The site on this Pseudoalteromonas YgjP-like metallopeptidase domain-containing protein poses a mixed chemical problem: its helices, strands and loops place aromatic and aliphatic side chains among polar groups, which a binder must cover without leaving them short of hydrogen bonds. All structures and outcomes described here are computed predictions, and none has been checked by experiment.

Target sequence: MEFNYQLKLSKRRKTVAIKVHPSGVSVYAPQNICKTWLNDWVKSKQKWVLKKQNSVNEAPSDTLWSSKKIMVFGHKYDLVYGASKSEIDHDNHLVYLTSDWREHQATAILEVKQLFTEGLSEYLHFTLPKYKSLMQSDYKLLKVRFYKRRWGSLSSNGTLAFNCALLGTPKWVINYVIVHELAHYHVMAHNTAFWSIVSHFDQNYIDAKKYLNGYGRILKDW

Starting nanobody: QVQLVETGGGLVQPGGSLRLSCTASGFTVREYLMNWVRQAPGKGLEWLSLILPRGGVTSYADSVKGRFTISRDNAKNTLYLQMNSLQPDDTAVYFCARNPPRRRRSSGDGYDHWGQGTQVTVSS

The two are predicted to dock like this:
Amino acid sequence: MEFNYQLKLSKRRKTVAIKVHPSGVSVYAPQNICKTWLNDWVKSKQKWVLKKQNSVNEAPSDTLWSSKKIMVFGHKYDLVYGASKSEIDHDNHLVYLTSDWREHQATAILEVKQLFTEGLSEYLHFTLPKYKSLMQSDYKLLKVRFYKRRWGSLSSNGTLAFNCALLGTPKWVINYVIVHELAHYHVMAHNTAFWSIVSHFDQNYIDAKKYLNGYGRILKDW
Amino acid sequence: QVQLVETGGGLVQPGGSLRLSCTASGFTVREYLMNWVRQAPGKGLEWLSLILPRGGVTSYADSVKGRFTISRDNAKNTLYLQMNSLQPDDTAVYFCARNPPRRRRSSGDGYDHWGQGTQVTVSS
């Protein structure tokens, strides 16, 4: 077994499931499950679990970025200064900036915010139509920009907004924010009905909330 | 004018089943987020279930998940709640409730229309 997991048994469960968290892997099973069968089943999912762990286990750093590294889609990318244009290279995990960090830190921050705005807008353009259809939700205007105190919103007049800093988080975290904000189309208050809609479309939303809580602490310096 | 009328309540033994109906007039049930809620004696309002506009998506409070099923019949403009495996803790007045239209929800209102409720009593 190339990964460790916590086994969680329940008399009420009828199925098995694997959940991959930043803190580890949990396997859920019925109380009376055959342990030999369960071990074999978990082993058969090993490749998927290891791939999922790599995307999840890149936890937020103590800072969003340093002079050398920045988080993009939950992975550490290298910063390359003095480039002819600013861009993100997802294949090589590089972020090119035209600025020199040591002399123009404020300018470099603005370049990153613009790159993140563009990158998140692109991701949302391809991803939002699926969630809009599945959730029977709608919006009139999409905004992506930096916000100090929120990840997203859906206003009563139909403005759907996302914090560009979300590009630093894994796609599953971004997708949680999409589900959260589109759920406000149906229920404005964060009551039990609201969370039931969110959990229907994103069964692991609690982990995404935990990730964002940690990630939000490092945004204070933007 | 908008009205919601719940029927189908009554006395049932533990482990029993009931189906509640909510007949709507003055609006089309299919076009609104519709809910079932209940109020047990001396307790606050408890949200139980919802169905999204145009159907297909339903959701439930943990306390009733697996036992209760929300549905609707668009031809009869009627919302249903099938309640199975009833226990004494399910004793309450049951209401169907409509969420306000999207443009009016910013006012902070919860449900804009309710039925009169139907009593469900689970007792041996």
């Amino acid at each position: 077994m190339e990964f460790n997991y916590q086994l969680k048994l329940s008399k009420r469960r009828k199925t098995v499931a694997i959940k991959v968290h930043p803190s580890g892997v949990s396997v859920y099973a019925p109380q009376n499950i055959c342990k030999t069968w369960l071990n074999d089943w978990v082993k058969s999912k090993q490749k998927w679990v290891l791939k999922k762990q790599n995307s999840v286990n890149e936890a937020p750093s103590d800072t969003l970025w340093s002079s050398k590294k920045i988080m993009v889609f939950g992975h550490k990318y290298d910063l390359v200064y003095g480039a002819s244009k600013s861009e993100i290279d997802h294949d090589n995990h590089l972020v090119y900036l035209t600025s020199d960090w040591r002399e123009h830190q404020a300018t470099a921050i603005l370049e990153v915010k613009q790159l993140f705005t563009e990158g998140l807008s692109e991701y949302l353009h391809f991803t939002l139509p699926k969630y809009k259809s599945l959730m029977q939700s709608d919006y009139k205007l999409l905004k992506v920009r930096f916000y100090k105190r929120r990840w997203g919103s859906l206003s009563s007049n139909g403005t759907l907004a996302f914090n560009c800093a979300l590009l630093g988080t894994p796609k599953w975290v971004i997708n949680y924010v999409i589900v959260h904000e589109l759920a406000h189309y149906h229920v404005m208050a964060h009551n039990t009905a609201f969370w039931s809609i969110v959990s229907h479309f994103d069964q692991n939303y609690i982990d995404a909330k935990k990730y964002l809580n940690g990630y939000g602490r490092i945004l204070k310096d933007w | 004018q908008v009205q919601l009328v719940e029927t189908g309540g009554g006395l049932v033994q533990p482990g029993g089943s009931l189906r509640l109906s909510c007949t709507a007039s003055g609006f089309t049930v299919r076009e609104y987020l519709m809910n079932w809620v209940r109020q047990a004696p001396g307790k606050g309002l408890e949200w139980l279930s919802l169905i999204l506009p145009r159907g297909g998506v339903t959701s439930y409070a943990d306390s009733v998940k697996g036992r209760f099923t929300i549905s609707r019949d668009n031809a009869k403009n009627t919302l249903y709640l099938q309640m199975n495996s009833l226990q004494p803790d399910d004793t309450a007045v049951y209401f169907c409730a409509r969420n306000p239209p999207r443009r009016r929800r910013s006012s902070g209102d919860g449900y804009d229309h309710w039925g009169q409720g139907t009593q469900v009593t689970v007792s041996s």

Numbering is sequential along each chain. At the start, the binder's framework Trp47 and CDR2 meet the target helix spanning Thr192 to Phe201, while CDR1 and CDR3 converge around target His186.

## Candidate 1: Leu52→Phe and Gly110→Asp

Together, Leu52→Phe in CDR2 and Gly110→Asp in CDR3 are predicted to improve binding. Leucine touches only target His186, whereas the larger ring also reaches Met135, Gln136, Ile197 and Phe201, probably filling this largely hydrophobic patch better. Position 110 has no stable contact before or after, though the swaps are not tested apart. Both enter the current lead.

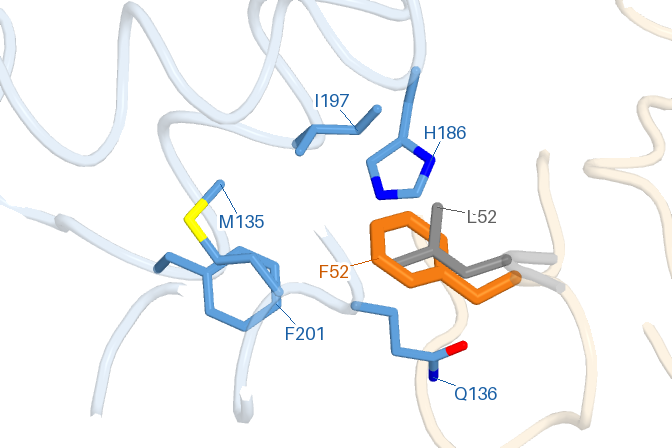
Leu52→Phe, with the old side chain gray, the new one orange, and target Met135, Gln136, His186, Ile197 and Phe201 blue. Throughout, dashed lines are the polar contacts of just the one model drawn; the description keeps to bonds found in a majority of the models.

## Candidate 2: Leu50→Tyr and Ser59→Gln

The CDR2 pair Leu50→Tyr and Ser59→Gln is computed to be strongly unfavorable. In the current lead, Leu50 rests against target Ile197 and Ser59 hydrogen-bonds to target Ser196. Larger side chains may crowd this helix, but the candidate cannot be placed reliably on the target.

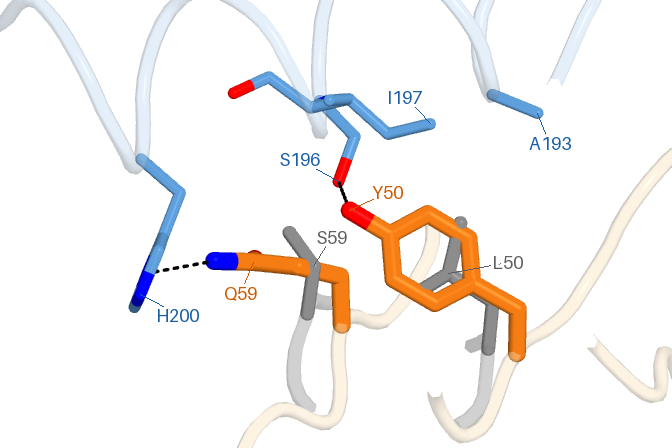
Leu50→Tyr and Ser59→Gln beside target Ala193, Ser196, Ile197 and His200.

## Candidate 3: Phe52→Met

Phe52→Met is inferior by the score. Methionine keeps contact with target Met135, His186 and Phe201 but loses Gln136 and Ile197. A flexible chain seems to fill this space less well than a broad ring, and phenylalanine stays.

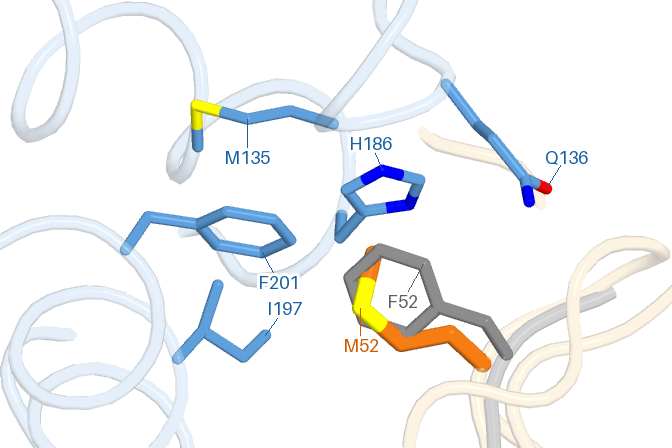
Phe52→Met among target Met135, Gln136, His186, Ile197 and Phe201.

## Candidate 4: Ser59→Trp and Arg105→Leu

The predicted effect of Ser59→Trp with Arg105→Leu is strongly negative. The swaps remove the hydroxyl that bonds to target Ser196 and the CDR3 arginine that bonds to the backbone of target His184 and Tyr185. No dependable complex emerges, and neither swap can be blamed alone.

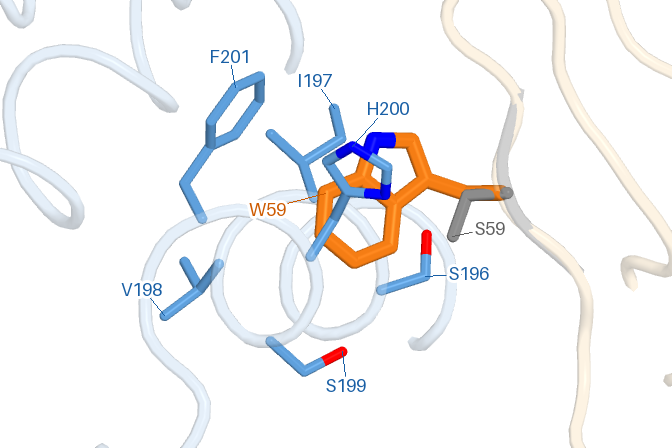
Ser59→Trp laid onto the earlier design's pose, beside target Ser196 through Phe201.

## Candidate 5: Gly55→Thr

Gly55→Thr in CDR2 is predicted to impair binding severely. A side-chain hydrogen bond to target Gln136 replaces glycine's backbone bond, and binder Val57 loses target Phe201. These modest changes hardly explain so large a penalty; the loop may need a shape that glycine adopts most easily.

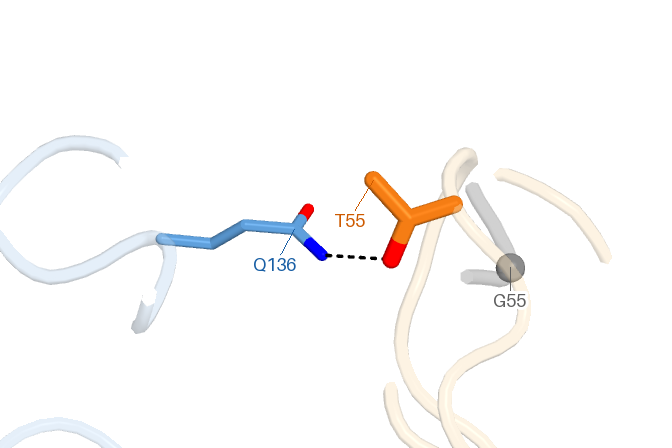
Gly55→Thr next to target Gln136.

## Candidate 6: Leu33→Tyr and Arg103→Gln

Combining Leu33→Tyr in CDR1 with Arg103→Gln in CDR3 is predicted to be very harmful. Leu33 lies against target His186, while binder Arg103 has no persistent partner. Tyrosine may be too bulky here, but no trustworthy bound structure is obtained to support that inference.

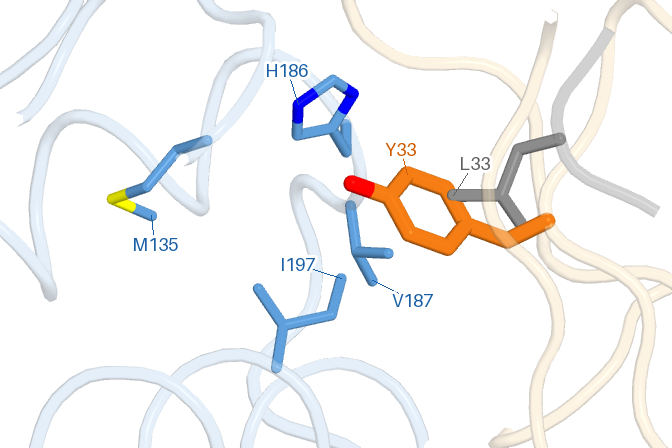
Leu33→Tyr near target Met135, His186, Val187 and Ile197.

## Candidate 7: Gly55→Arg

Gly55→Arg is computed to be unfavorable. The backbone hydrogen bond to target Gln136 gives way to a glancing contact, and binder Val57 again loses target Phe201. As with threonine, the loop appears to accommodate a side chain poorly, so glycine remains.

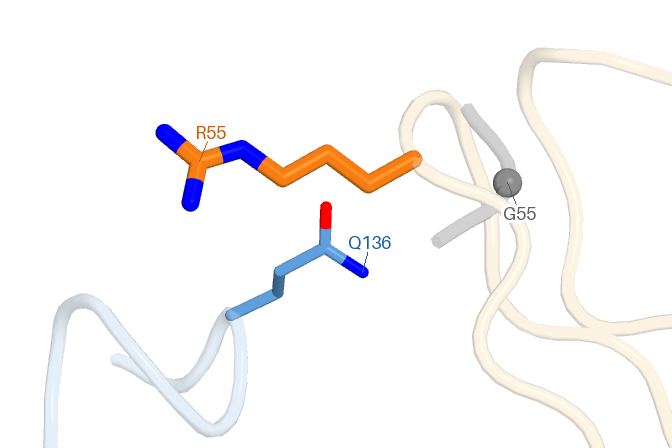
Gly55→Arg next to target Gln136.

## Candidate 8: Ser59→Arg

Ser59→Arg is superior by the score and joins the current lead. Serine engages only target Ser196. Arginine keeps the bond to that residue's backbone, adds one to target Ser199 and lies against His200. Its length and polar tip plausibly let it use more of the helix face.

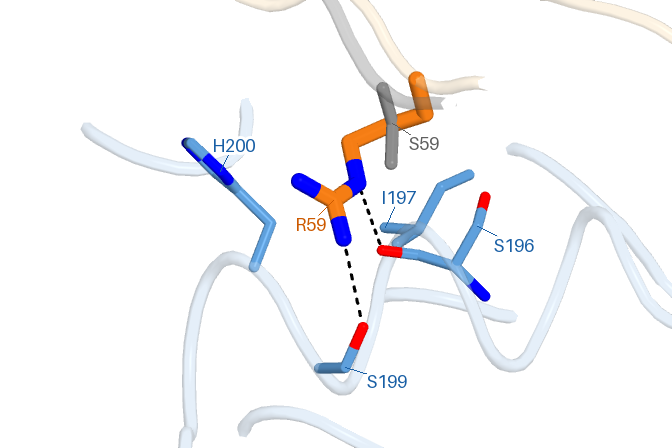
Ser59→Arg beside target Ser196, Ile197, Ser199 and His200.

## Candidate 9: Arg103→Phe

Arg103→Phe is predicted to be helpful and is carried forward. The arginine, by now touching target His184 and Met188, yields to a ring that settles among target Asp138, Tyr139, Lys140, Leu154, Gly158 and Tyr185. Nonpolar burial against the leucine and tyrosines probably supplies the gain.

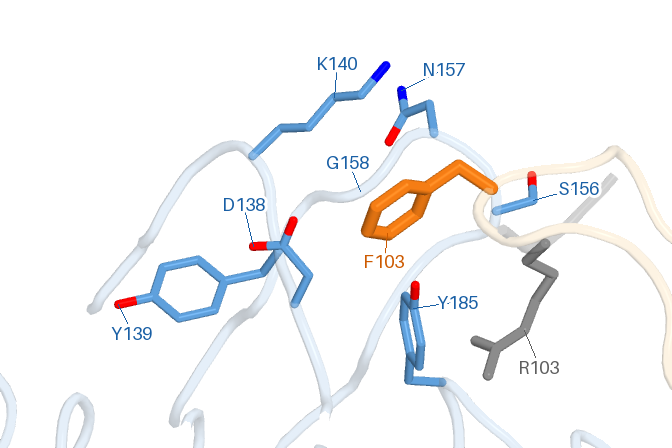
Arg103→Phe near target Asp138, Tyr139, Lys140, Gly158 and Tyr185.

## Candidate 10: Arg59→Tyr and Phe103→Met

With Arg59→Tyr and Phe103→Met, the design is far inferior by the score. Tyrosine still lies along the helix but lacks arginine's hydrogen bonds to target Ser196, Ser199 and His200. Methionine retains target Asp138, Gly158 and Tyr185 while losing Tyr139, Lys140 and Leu154. Either loss, or both, could be responsible.

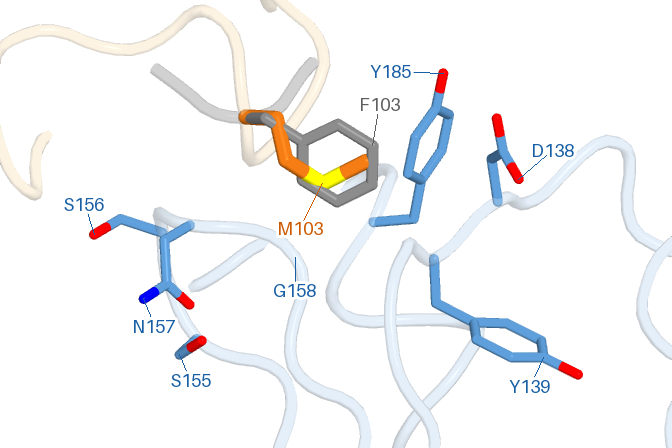
Phe103→Met near target Asp138, Tyr139, Gly158 and Tyr185.

## Candidate 11: Phe52→Arg and Gly108→Lys

Phe52→Arg together with Gly108→Lys is computed to be highly unfavorable, leaving the binding arrangement uncertain. In the current lead, Phe52 nests against target His186, Ile197 and Phe201, whereas Gly108 in CDR3 only grazes target Met188. Placing a charge in the hydrophobic patch is a plausible cause, though it is not isolated.

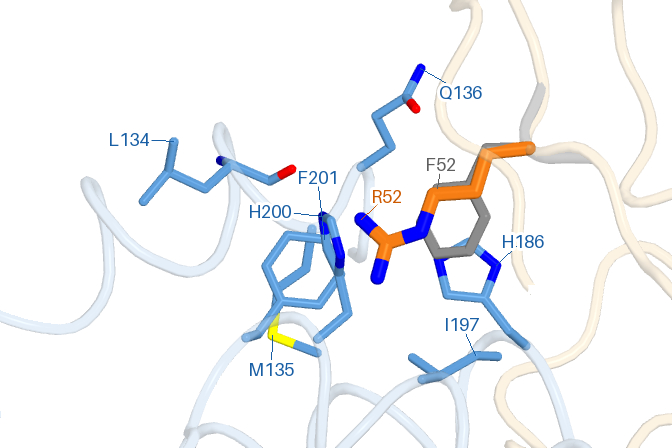
Phe52→Arg laid onto the earlier design's pose, among target Met135, His186, Ile197 and Phe201.

## Candidate 12: Asn99→Trp

Asn99→Trp in CDR3 is predicted to be harmless but brings no clear gain, and is not kept. Asparagine's hydrogen bond to the target His186 backbone disappears, and tryptophan finds no lasting partner. That bond may be dispensable, or offset by new contacts such as one between binder Arg54 and target Gln136.

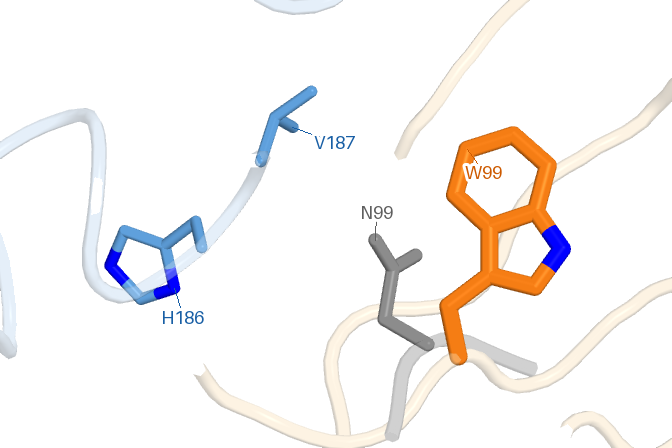
Asn99→Trp near target His186 and Val187.

## Candidate 13: Arg59→Ser and Asp110→Gly

The reversions Arg59→Ser and Asp110→Gly have a negative predicted effect. Serine bonds to target Ser196 but falls short of Ser199 and His200. Binder Asp110, initially unengaged, touches target Val187 in the current lead and hydrogen-bonds to Asn191 and the Met188 and Ala189 backbone; glycine loses all of this. Both losses may contribute.

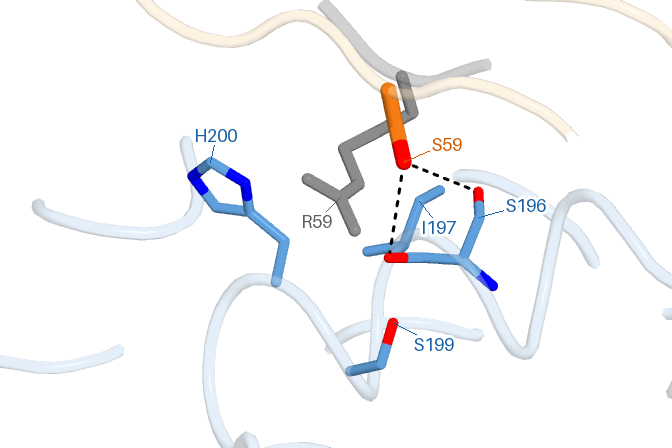
Arg59→Ser beside target Ser196, Ile197, Ser199 and His200.

## Candidate 14: Arg104→Gly

Arg104→Gly is computed to be roughly neutral, and the current lead stands. This CDR3 arginine merely brushes target Ser156, and glycine makes no stable contact, suggesting that the side chain contributes little.

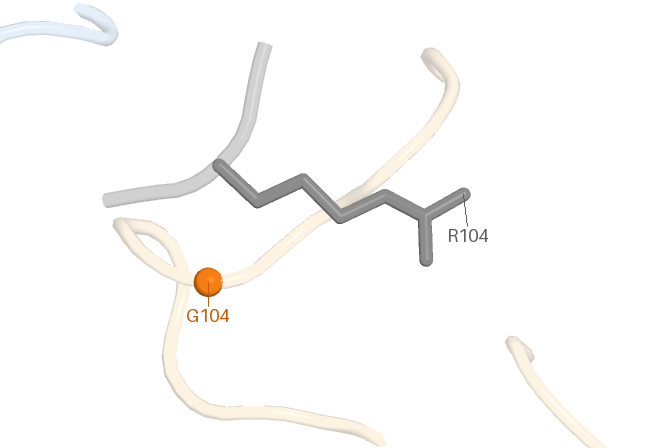
Arg104→Gly, with no target residue close enough to be drawn.

## Candidate 15: Arg59→Ser and Phe103→Gly

Pairing Arg59→Ser with Phe103→Gly is predicted to impair binding. Serine holds only target Ser196, and glycine trades the ring's broad contact for a backbone hydrogen bond with target Tyr185. That bond apparently cannot make up for the combined losses.

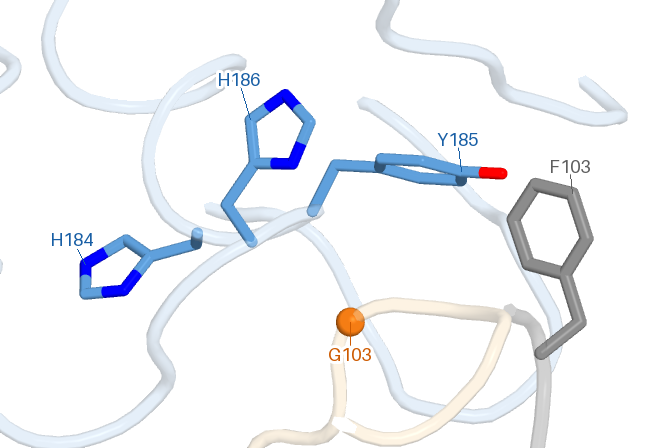
Phe103→Gly with the old binder laid onto the new pose, near target His184, Tyr185 and His186.

## Candidate 16: Arg102→Met

Arg102→Met in CDR3 is about level by the score and is not adopted. Methionine keeps arginine's contact with target Tyr185, adds a backbone hydrogen bond there, and reaches target Leu154, Ser155 and Ser156. The contacts do not explain why this wider footprint brings no benefit.

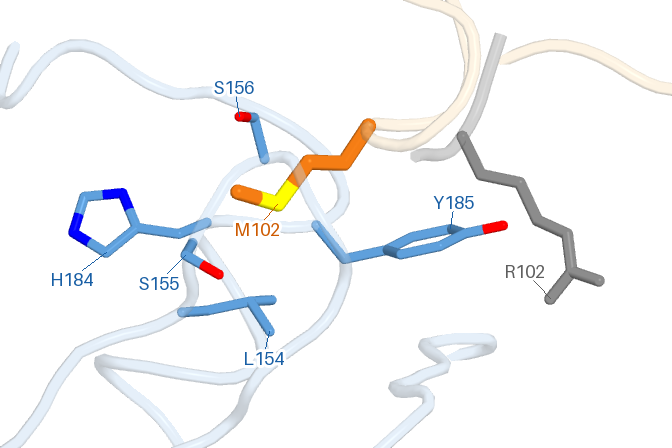
Arg102→Met with the old binder laid onto the new pose, near target Leu154, Ser155, Ser156 and Tyr185.

## Candidate 17: Leu33→Gly and Leu50→Ser

Leu33→Gly with Leu50→Ser is predicted to be harmful. Position 33 loses target His186, position 50 loses target Ala193 and Ile197, and binder Arg59 lets go of target Ser199 and His200. One or both leucines probably help seat the binder against the helices.

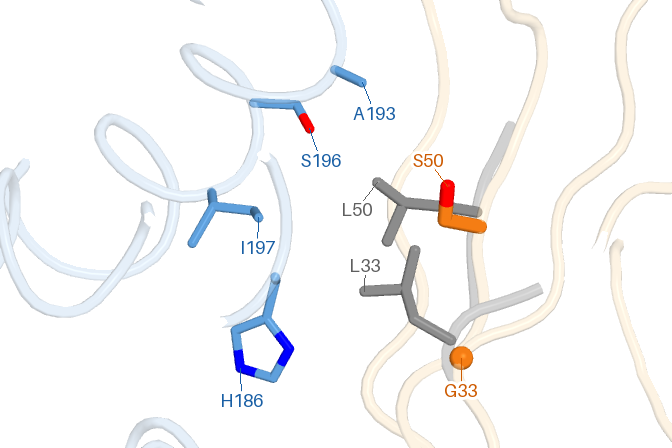
Leu33→Gly and Leu50→Ser beside target His186, Ala193, Ser196 and Ile197.

## The final design and the target's preferences

Candidate 9 is the best overall, far superior to the start by the score, and its modelled interface is confident. It carries Leu52→Phe, Ser59→Arg, Arg103→Phe and Gly110→Asp.

Final sequence: QVQLVETGGGLVQPGGSLRLSCTASGFTVREYLMNWVRQAPGKGLEWLSLIFPRGGVTRYADSVKGRFTISRDNAKNTLYLQMNSLQPDDTAVYFCARNPPRFRRSSGDDYDHWGQGTQVTVSS

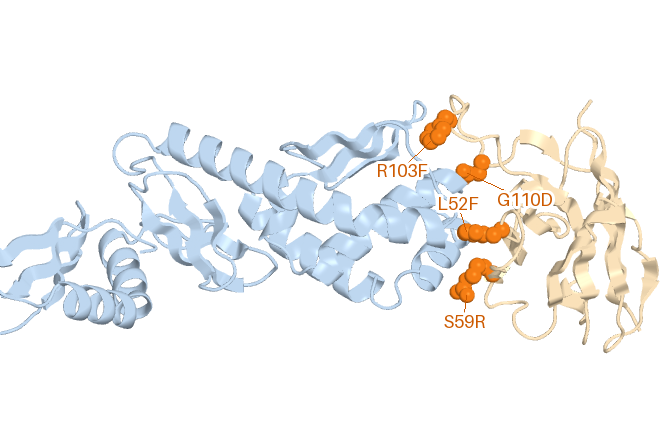
The final complex, with the target pale blue, the binder pale orange, and side chains that differ from the start as orange spheres.

The predictions favor aromatic rings at binder position 52, against target His186, Ile197 and Phe201, and at position 103, against target Tyr139, Leu154 and Tyr185. At position 59 they favor arginine, a long hydrogen-bond donor spanning target Ser196, Ser199 and His200. Binder Leu33, Trp47 and Leu50 provide the surrounding nonpolar contact, and Asp110 offers hydrogen-bond acceptors to the target loop from Met188 to Asn191, although none of these is tested alone. Binder positions 99, 102 and 104 each tolerate the swap tried.

The predictions argue against replacing binder Gly55, exchanging either ring for a flexible, tiny or charged residue, and trimming both leucines. Tyrosine at position 33 or 50, and glutamine or an aromatic residue at 59, also merit caution, though they appear only in paired swaps.